# Meeting an Exposed Strand: Reworking a Nanobody Against 7-Carboxy-7-deazaguanine Synthase

The target is 7-carboxy-7-deazaguanine synthase from a member of the Nitrososphaerota. The chosen site sets two chemical problems side by side. One is a strand, T12 to S16, whose backbone can pair with a binder strand and whose E15 carries a negative charge. The other is a helix presenting K23, Y26, V27 and F30, mostly greasy but with a positive charge at one end. A binder must satisfy both at once.

Structures and outcomes alike, whether gains, losses or ties, are computed estimates, not measurements.

Target sequence: MAKYVQSLKIPTYLESACFDSNKFKYVLPFIDFVKIELKTVDSDFVDSKHYPNLIENALDCLRHSITSKKITYIKIVVSSKTKEEPFKKLLSAIFKVASKEDLAGFIIQPTYGISEPSLENLLNLYDIVYPYYKNVRIIPQLQKLMGAR

The starting binder is a nanobody, numbered sequentially along the chain shown: QVQLQESGGGLVQAGGSLRLSCAASGGALDLIAKAWFRQAPGKAREFAAGIIGNGLLIDYEDSVKGRFTISRDNAKNTMYLQMNSLKPEDTAVYYCAASYFVRIDSLFPEETLTYWGKGTQVTVSS

Computed backbone of the complex, before any changes:
């Protein structure tokens, strides 16, 4: 699939919230860089009754990315509604699956437009991640390139 | 740098067929995600068909499913869109797009596609 790219060494990237973990696993062999997108239960983007399946799928994809030795990033999308305790619980679950050495980076991404978190909220969440993983960054949505919404 | 060029557009009667080509140049690049988008007069640009790798995953917009077929020629680094049973509502400018980036939850979000062609006009007369 990517044999042309190998002659040029252009990397391939996969980003997924793992709604379909089978598709993730099917594509994974052809990927160099993986970003696993995770959300807390209080996210505006997550139906609470579907959250347990979503999180279990995402953690399974994280596990597969690590065992496949892919360069693996975590991204958590946060909003003004993101509470500390669900966030800490998610971090605990992540670091049961991954060690510090398994990850290439950890991204906190604020929502844009609706329910945007304050700088204070973001810095607090950053402080919660830092003891687990020092290479944590706050990276806003690119919004992005569009200027829309 | 990757450059994309569409060809094969034109005027065709309803019920007819056209085959669009998208050639990648500017280096020997095999982009993992490739798609066709279309923009009808007065409408927003919309996804039509997409392919990951050499057919690993293929997706179609519902209105073209069964009539359009996306395919790829590895040797030529070219993607095709075979359009059969064309309707007047298929009239649009067709754009090819590509990226090194895959997002499999929504396979071909317009904002994730890095490279775009200039488009080719398809006109379907009644």

In its modelled complex, the third loop lay along the target strand: Y100 and V102 paired with it through their backbones, R103 formed a salt bridge with E15, and D105 hydrogen-bonded to S16. From the second loop, L56 and L57 covered the helix. This was the first parent.

## L56E/F101Y/V102F/I104L

The first variant changed L56 in the second loop and three neighbors in the third. One would expect it to bind the target more tightly than the parent. E56 still touched Y26 and F30 but lost V27. Y101 kept its contacts with Y13 and E15 and added a hydrogen bond to E15. F102 kept its backbone pairing and reached V27 and I31 as well as L14, while L104 gained a backbone hydrogen bond with E15. The larger aromatic at 102 probably covered more greasy surface, though the four replacements cannot be separated. This variant became the parent.

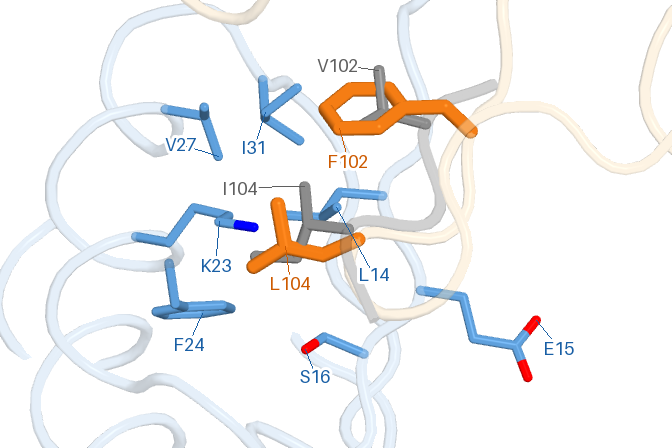
V102F and I104L near target residues L14, E15, V27 and I31, with the old side chains gray, the new ones orange and the target's residues blue. In every panel, a dashed line is a polar contact in that particular model; the discussion ignores those that don't recur across predictions.

## L29F/N54W/R103E/L104F

These replacements touched all three loops. If we introduced them, the prediction was for much looser binding. L29 and N54 had no steady target contact in the parent, but R103 bridged to E15 and L104 lay against S16, K23 and F24. No trustworthy placement was predicted for the variant, so its new contacts cannot be read. R103E put a negative charge where a positive one had faced E15, a likely part of the loss. The parent stayed.

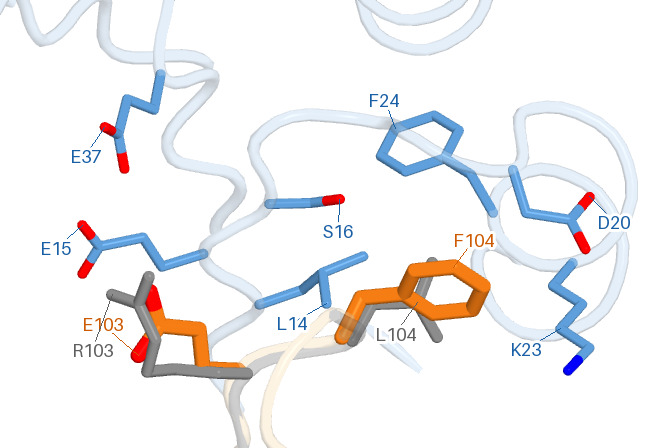
R103E and L104F near target residues E15, K23, F24 and E37.

## D30F/Y101R

D30 sits in the first loop and Y101 in the third. Following D30F/Y101R, the target was predicted to be bound worse than by the parent. F30, like D30 before it, found no steady contact. R101 still lay against Y13 but lost both the packing and the hydrogen bond that Y101 had made with E15. Losing that polar contact may explain the drop; opposite charge alone evidently did not replace it. The parent was kept.

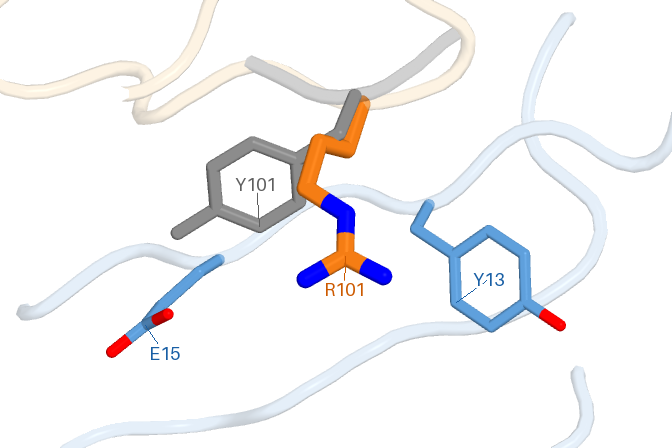
Y101R near target residues Y13 and E15.

## D30S/L104I

Predicted binding of the target deteriorated after D30S/L104I. Yet S30 gained a hydrogen bond to the backbone of I10, and I104 kept the backbone bond with E15 while touching L14, S16, K23 and V27. The contacts do not explain the result, which is a useful warning: a longer contact list need not mean a better binder. The parent was unchanged.

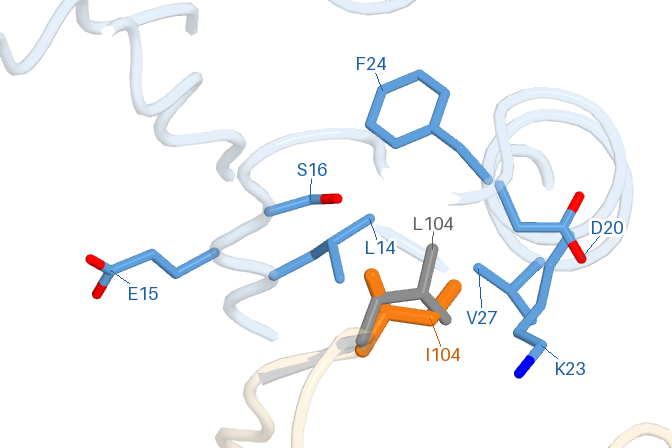
L104I near target residues L14, S16, K23 and V27.

## L104D/T112Y

Both positions lie in the third loop. With L104D/T112Y applied, binding was presumably much reduced. D104 hydrogen-bonded to S16 and, through its backbone, to K23, but the backbone bond with E15 was gone. Y112 found L142, a new contact, while D105 lost its hydrogen bond to the backbone of A17. A negative side chain near E15 may have been unwelcome, though T112Y could have contributed. The parent stayed.

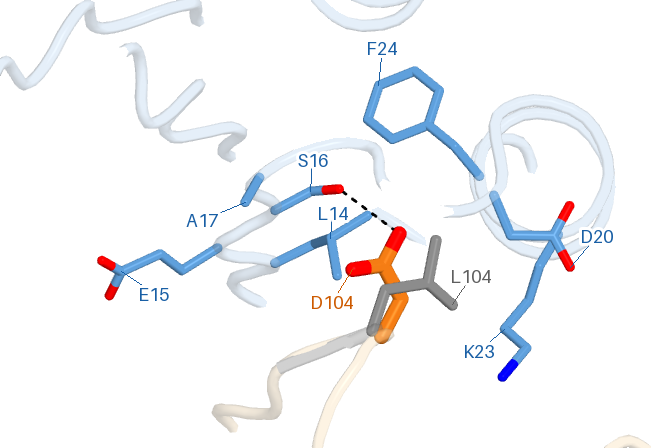
L104D near target residues L14, E15, S16 and K23.

## D30T/E56Y/Y101A/D105M

Here is what these four replacements did to the binder: they were predicted to lower affinity greatly. In the parent, E56 touched the helix, Y101 hydrogen-bonded to E15, and D105 hydrogen-bonded to S16 and the backbone of A17. The variant had no dependable modelled placement. Y101A and D105M removed side chains able to make those hydrogen bonds, a plausible cause, but the blame cannot be divided. The parent was retained.

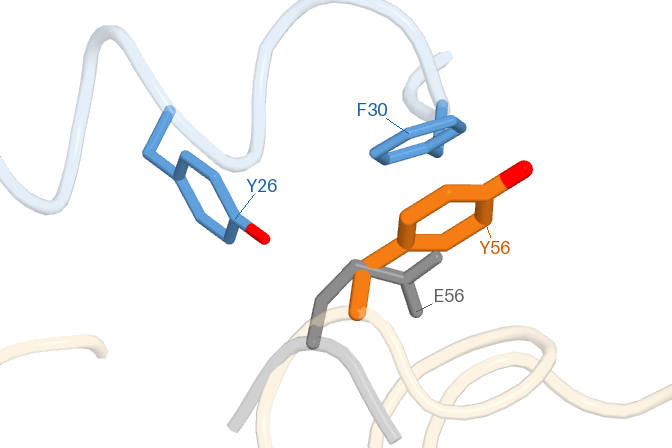
E56Y near target residues Y26 and F30.

## N54S/L104P

One would expect the N54S/L104P variant to bind the target far more weakly than the parent. N54 had made no steady contact, whereas L104 paired with E15 through its backbone. Proline has no backbone N–H to offer and stiffens the chain, so L104P is the likelier culprit, although no reliable complex was predicted in which to check. The parent stayed.

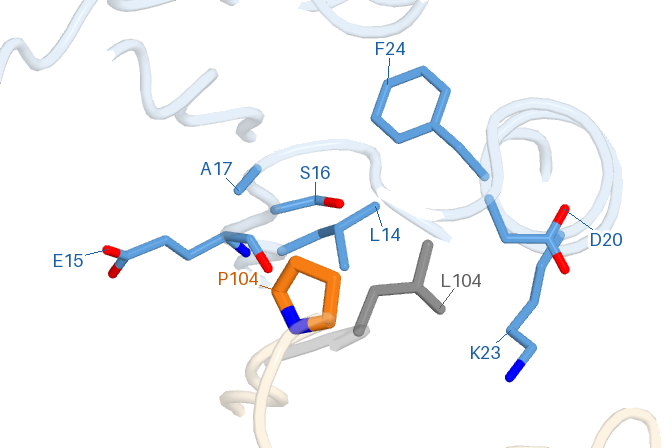
L104P near target residues L14, E15, K23 and F24, with the variant laid onto the earlier design's pose.

## I32M/N54D/R103L/T112Y

If we introduced this set, the prediction was again much looser binding. M32 lost the contact that I32 had made with T12, and L103 still touched E15 but could no longer form a salt bridge. The binder shifted, bringing Y100 to T12, L104 to L14 and Y112 to L142. Those gains did not compensate; a neutral side chain facing E15 may be one reason. The parent was kept.

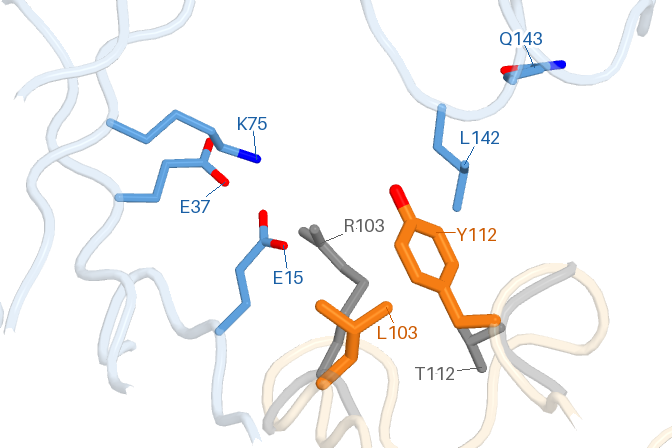
R103L and T112Y near target residues E15, K75 and L142.

## Y100L/F102G

Following Y100L/F102G, the target was predicted to be bound far worse than by the parent. Y100 had touched Y13, and F102 had covered L14, V27 and I31; both had paired with the target strand through their backbones. No credible placement emerged for the variant. Glycine has no side chain to cover greasy surface, and it is flexible, which may have cost the loop its hold. The parent stayed.

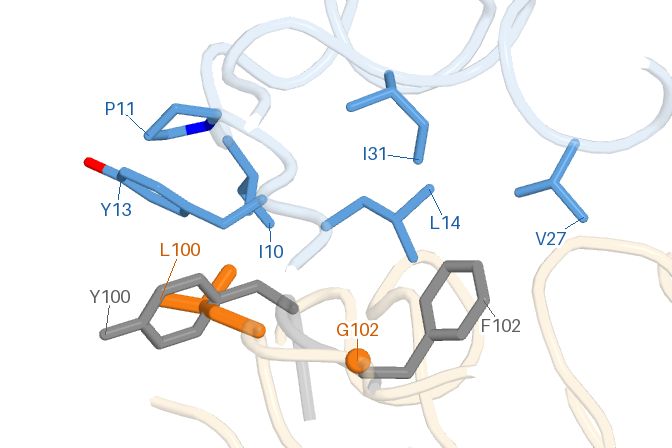
Y100L and F102G near target residues I10, Y13, L14 and V27.

## I32P/Y100W/F102L/R103D

Predicted binding of the target remained comparable after these four replacements. P32 touched T12 and I31, W100 added I10 to Y13, and L102 kept its backbone pairing but reached only L14. D103 gave up the salt bridge and had little contact with E15. As the binder shifted, I52 reached V27 and L104 reached L14. Gains and losses may have offset one another. The variant was not carried forward.

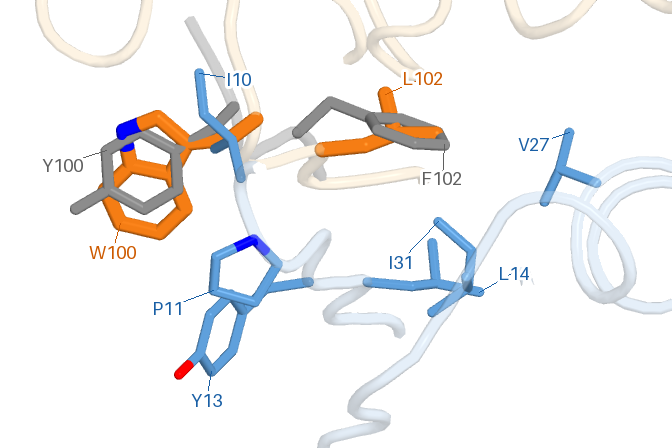
Y100W and F102L near target residues I10, Y13, L14 and V27.

## F102V/R103D

This pair restored the starting residue at 102 and reversed the charge at 103. With F102V/R103D applied, binding was presumably enhanced. V102 kept its backbone bonds but lost V27 and I31, and D103 now stood near E15, a like charge. On those two points alone, a loss would seem likelier. However, the binder shifted: I32 reached F30 and I31, and I52 reached V27. The smaller valine may have let these greasy side chains settle closer. The variant became the parent.

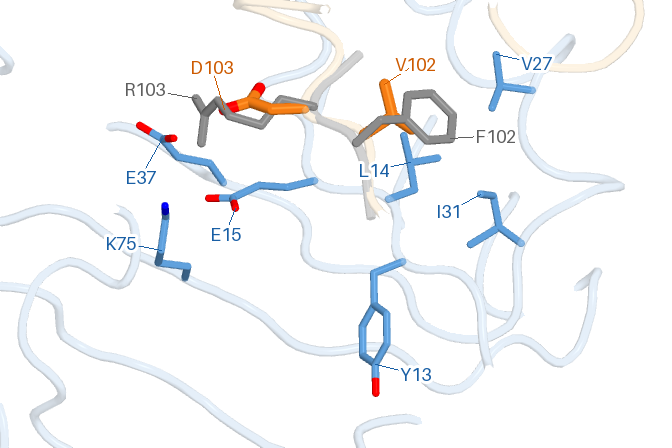
F102V and R103D near target residues L14, E15, V27 and I31.

## L29S/Y100F

Here is what L29S/Y100F did to the binder: it was predicted to raise affinity. S29, like L29, had no steady contact. F100 kept everything Y100 had, touching I10 and T12 and pairing with Y13 through its backbone. The contacts themselves do not account for the gain. Perhaps phenylalanine suited I10 better, since the lost hydroxyl had made no hydrogen bond to the target. This variant became the new parent.

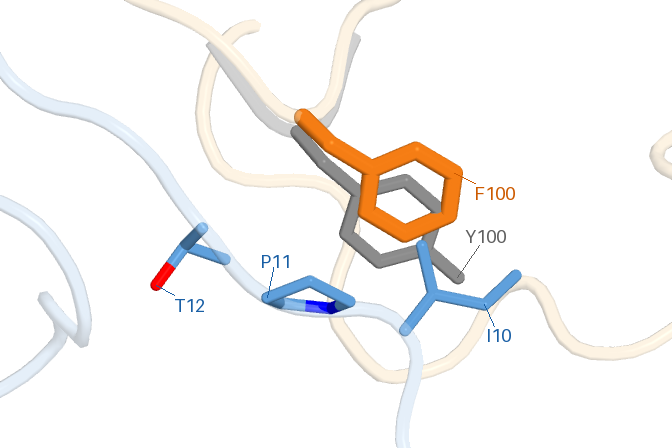
Y100F near target residues I10 and T12.

## N54L/E56M/Y101N/E111V

One would expect this variant to bind the target far more weakly than the parent. L54 stayed on F30, M56 added V27 to Y26 and F30, and V111 found Q143 and R149. Against that, N101 lost E15 altogether, I32 lost I31, and L57 lost V27. Losing the tyrosine's bond to E15 may have outweighed the added greasy contact. The parent stayed.

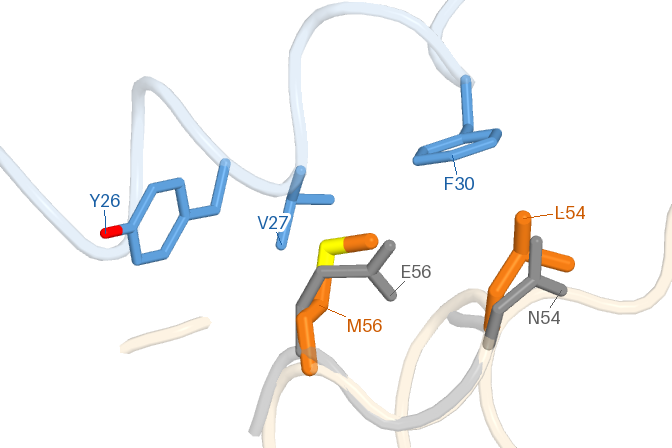
N54L and E56M near target residues Y26, V27 and F30.

## I32Y/F100Y

If we introduced I32Y/F100Y, the prediction was much looser binding. I32 had touched F30 and I31, and F100 had touched I10 and T12. No firm placement was predicted. Earlier parents had accommodated Y100, so suspicion falls on I32Y, whose bulkier, more polar side chain may not have fitted. The parent was retained.

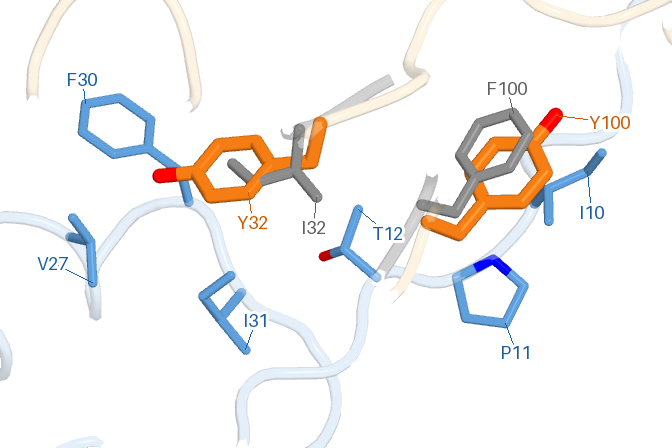
I32Y and F100Y near target residues I10, T12, F30 and I31.

## G53D/E56D/L57F/L104Y

Following these replacements, the target was predicted to be bound far worse than by the parent. E56 had touched Y26 and F30, L57 had touched K23 and V27, and L104 had lain against L14, S16 and F24; G53 had only grazed F30. The variant lacked a convincing pose. Added bulk at 57 and 104 may have crowded the interface, but no single replacement can be blamed. The parent stayed.

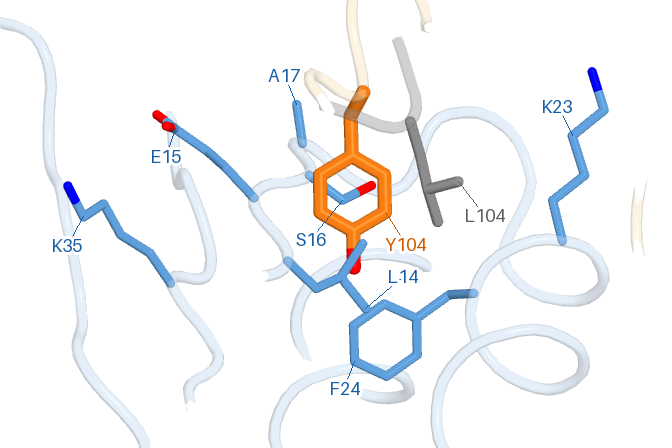
L104Y near target residues L14, S16, K23 and F24, with the variant laid onto the earlier design's pose.

## L31P/L104G

Predicted binding of the target improved after L31P/L104G. Neither L31 nor P31 had steady contact. G104 gave up L14, S16 and F24 but kept its backbone bond with E15. The binder shifted: S29 touched K9 and hydrogen-bonded to the backbone of I10, I32 regained T12, and D103 no longer sat close to E15. N54 lost F30 and E56 lost Y26. Removing the side chain at 104 may have allowed this closer fit, though L31P could also have helped. The variant became the parent.

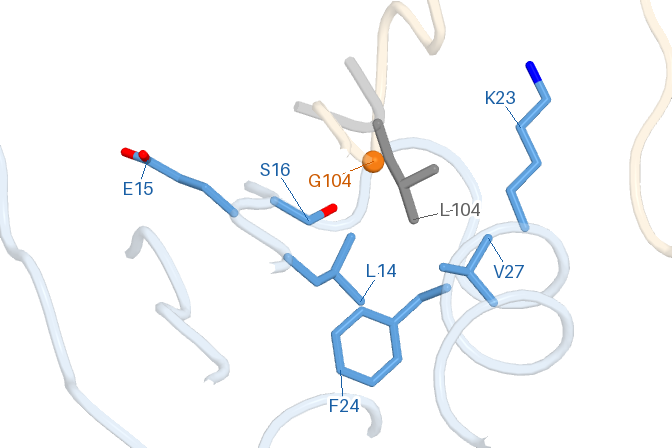
L104G near target residues L14, E15, S16 and F24.

## L57Q/L113D

With L57Q/L113D applied, binding was presumably much reduced. Q57 still touched K23 but lost Y26 and V27, while position 113 had no steady contact before or after. A polar side chain was probably a poor match for the greasy helix face, though L113D may have done harm without touching the target. The parent stood.

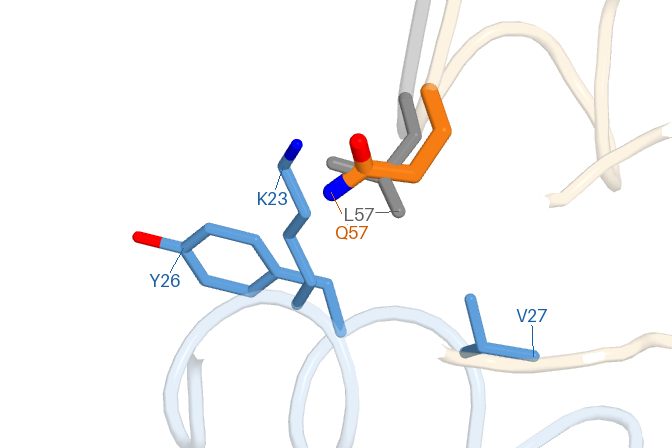
L57Q near target residues K23, Y26 and V27.

## The final design

The best design overall was the L31P/L104G variant, predicted to bind far better than the starting nanobody: QVQLQESGGGLVQAGGSLRLSCAASGGASDPIAKAWFRQAPGKAREFAAGIIGNGELIDYEDSVKGRFTISRDNAKNTMYLQMNSLKPEDTAVYYCAASFYVDGDSLFPEETLTYWGKGTQVTVSS

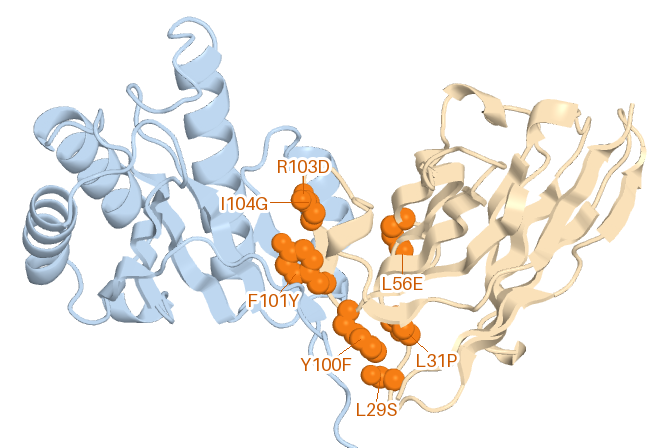
The whole final complex, with the target pale blue, the binder pale orange and the side chains that differ from the start shown as orange spheres.

## What this target wants from a binder

The predictions favor a third loop that pairs with the target strand through its backbone, at positions 100 and 102 with 104 alongside. Position 100 suits an aromatic side chain against I10 and T12, with phenylalanine the choice in the final design. Position 102 suits a compact greasy one: valine served best in context, while glycine accompanied a large loss. Position 104 needs its backbone bond to E15 more than a side chain; glycine was favored, whereas aspartate, proline and large aromatics all appeared in much weaker variants.

Y101 is worth keeping for its hydrogen bond to E15, since arginine, alanine and asparagine all came with losses. D105, bonded to S16 and nearby backbone, also looks valuable, though it was changed only once, in company. At 103, aspartate was accepted despite E15, but glutamate and leucine accompanied large losses, so charge alone is a poor guide there.

Against the helix, L57 should stay greasy and no bulkier than leucine, and I32 is best left alone. E56 also merits keeping, as tyrosine, methionine and aspartate all came with large losses. Most of these replacements were made in combination, so the lessons are leanings, not proofs. The broadest one is to fit the strand's backbone first, keep side chains there modest, and not mistake extra contacts for better binding.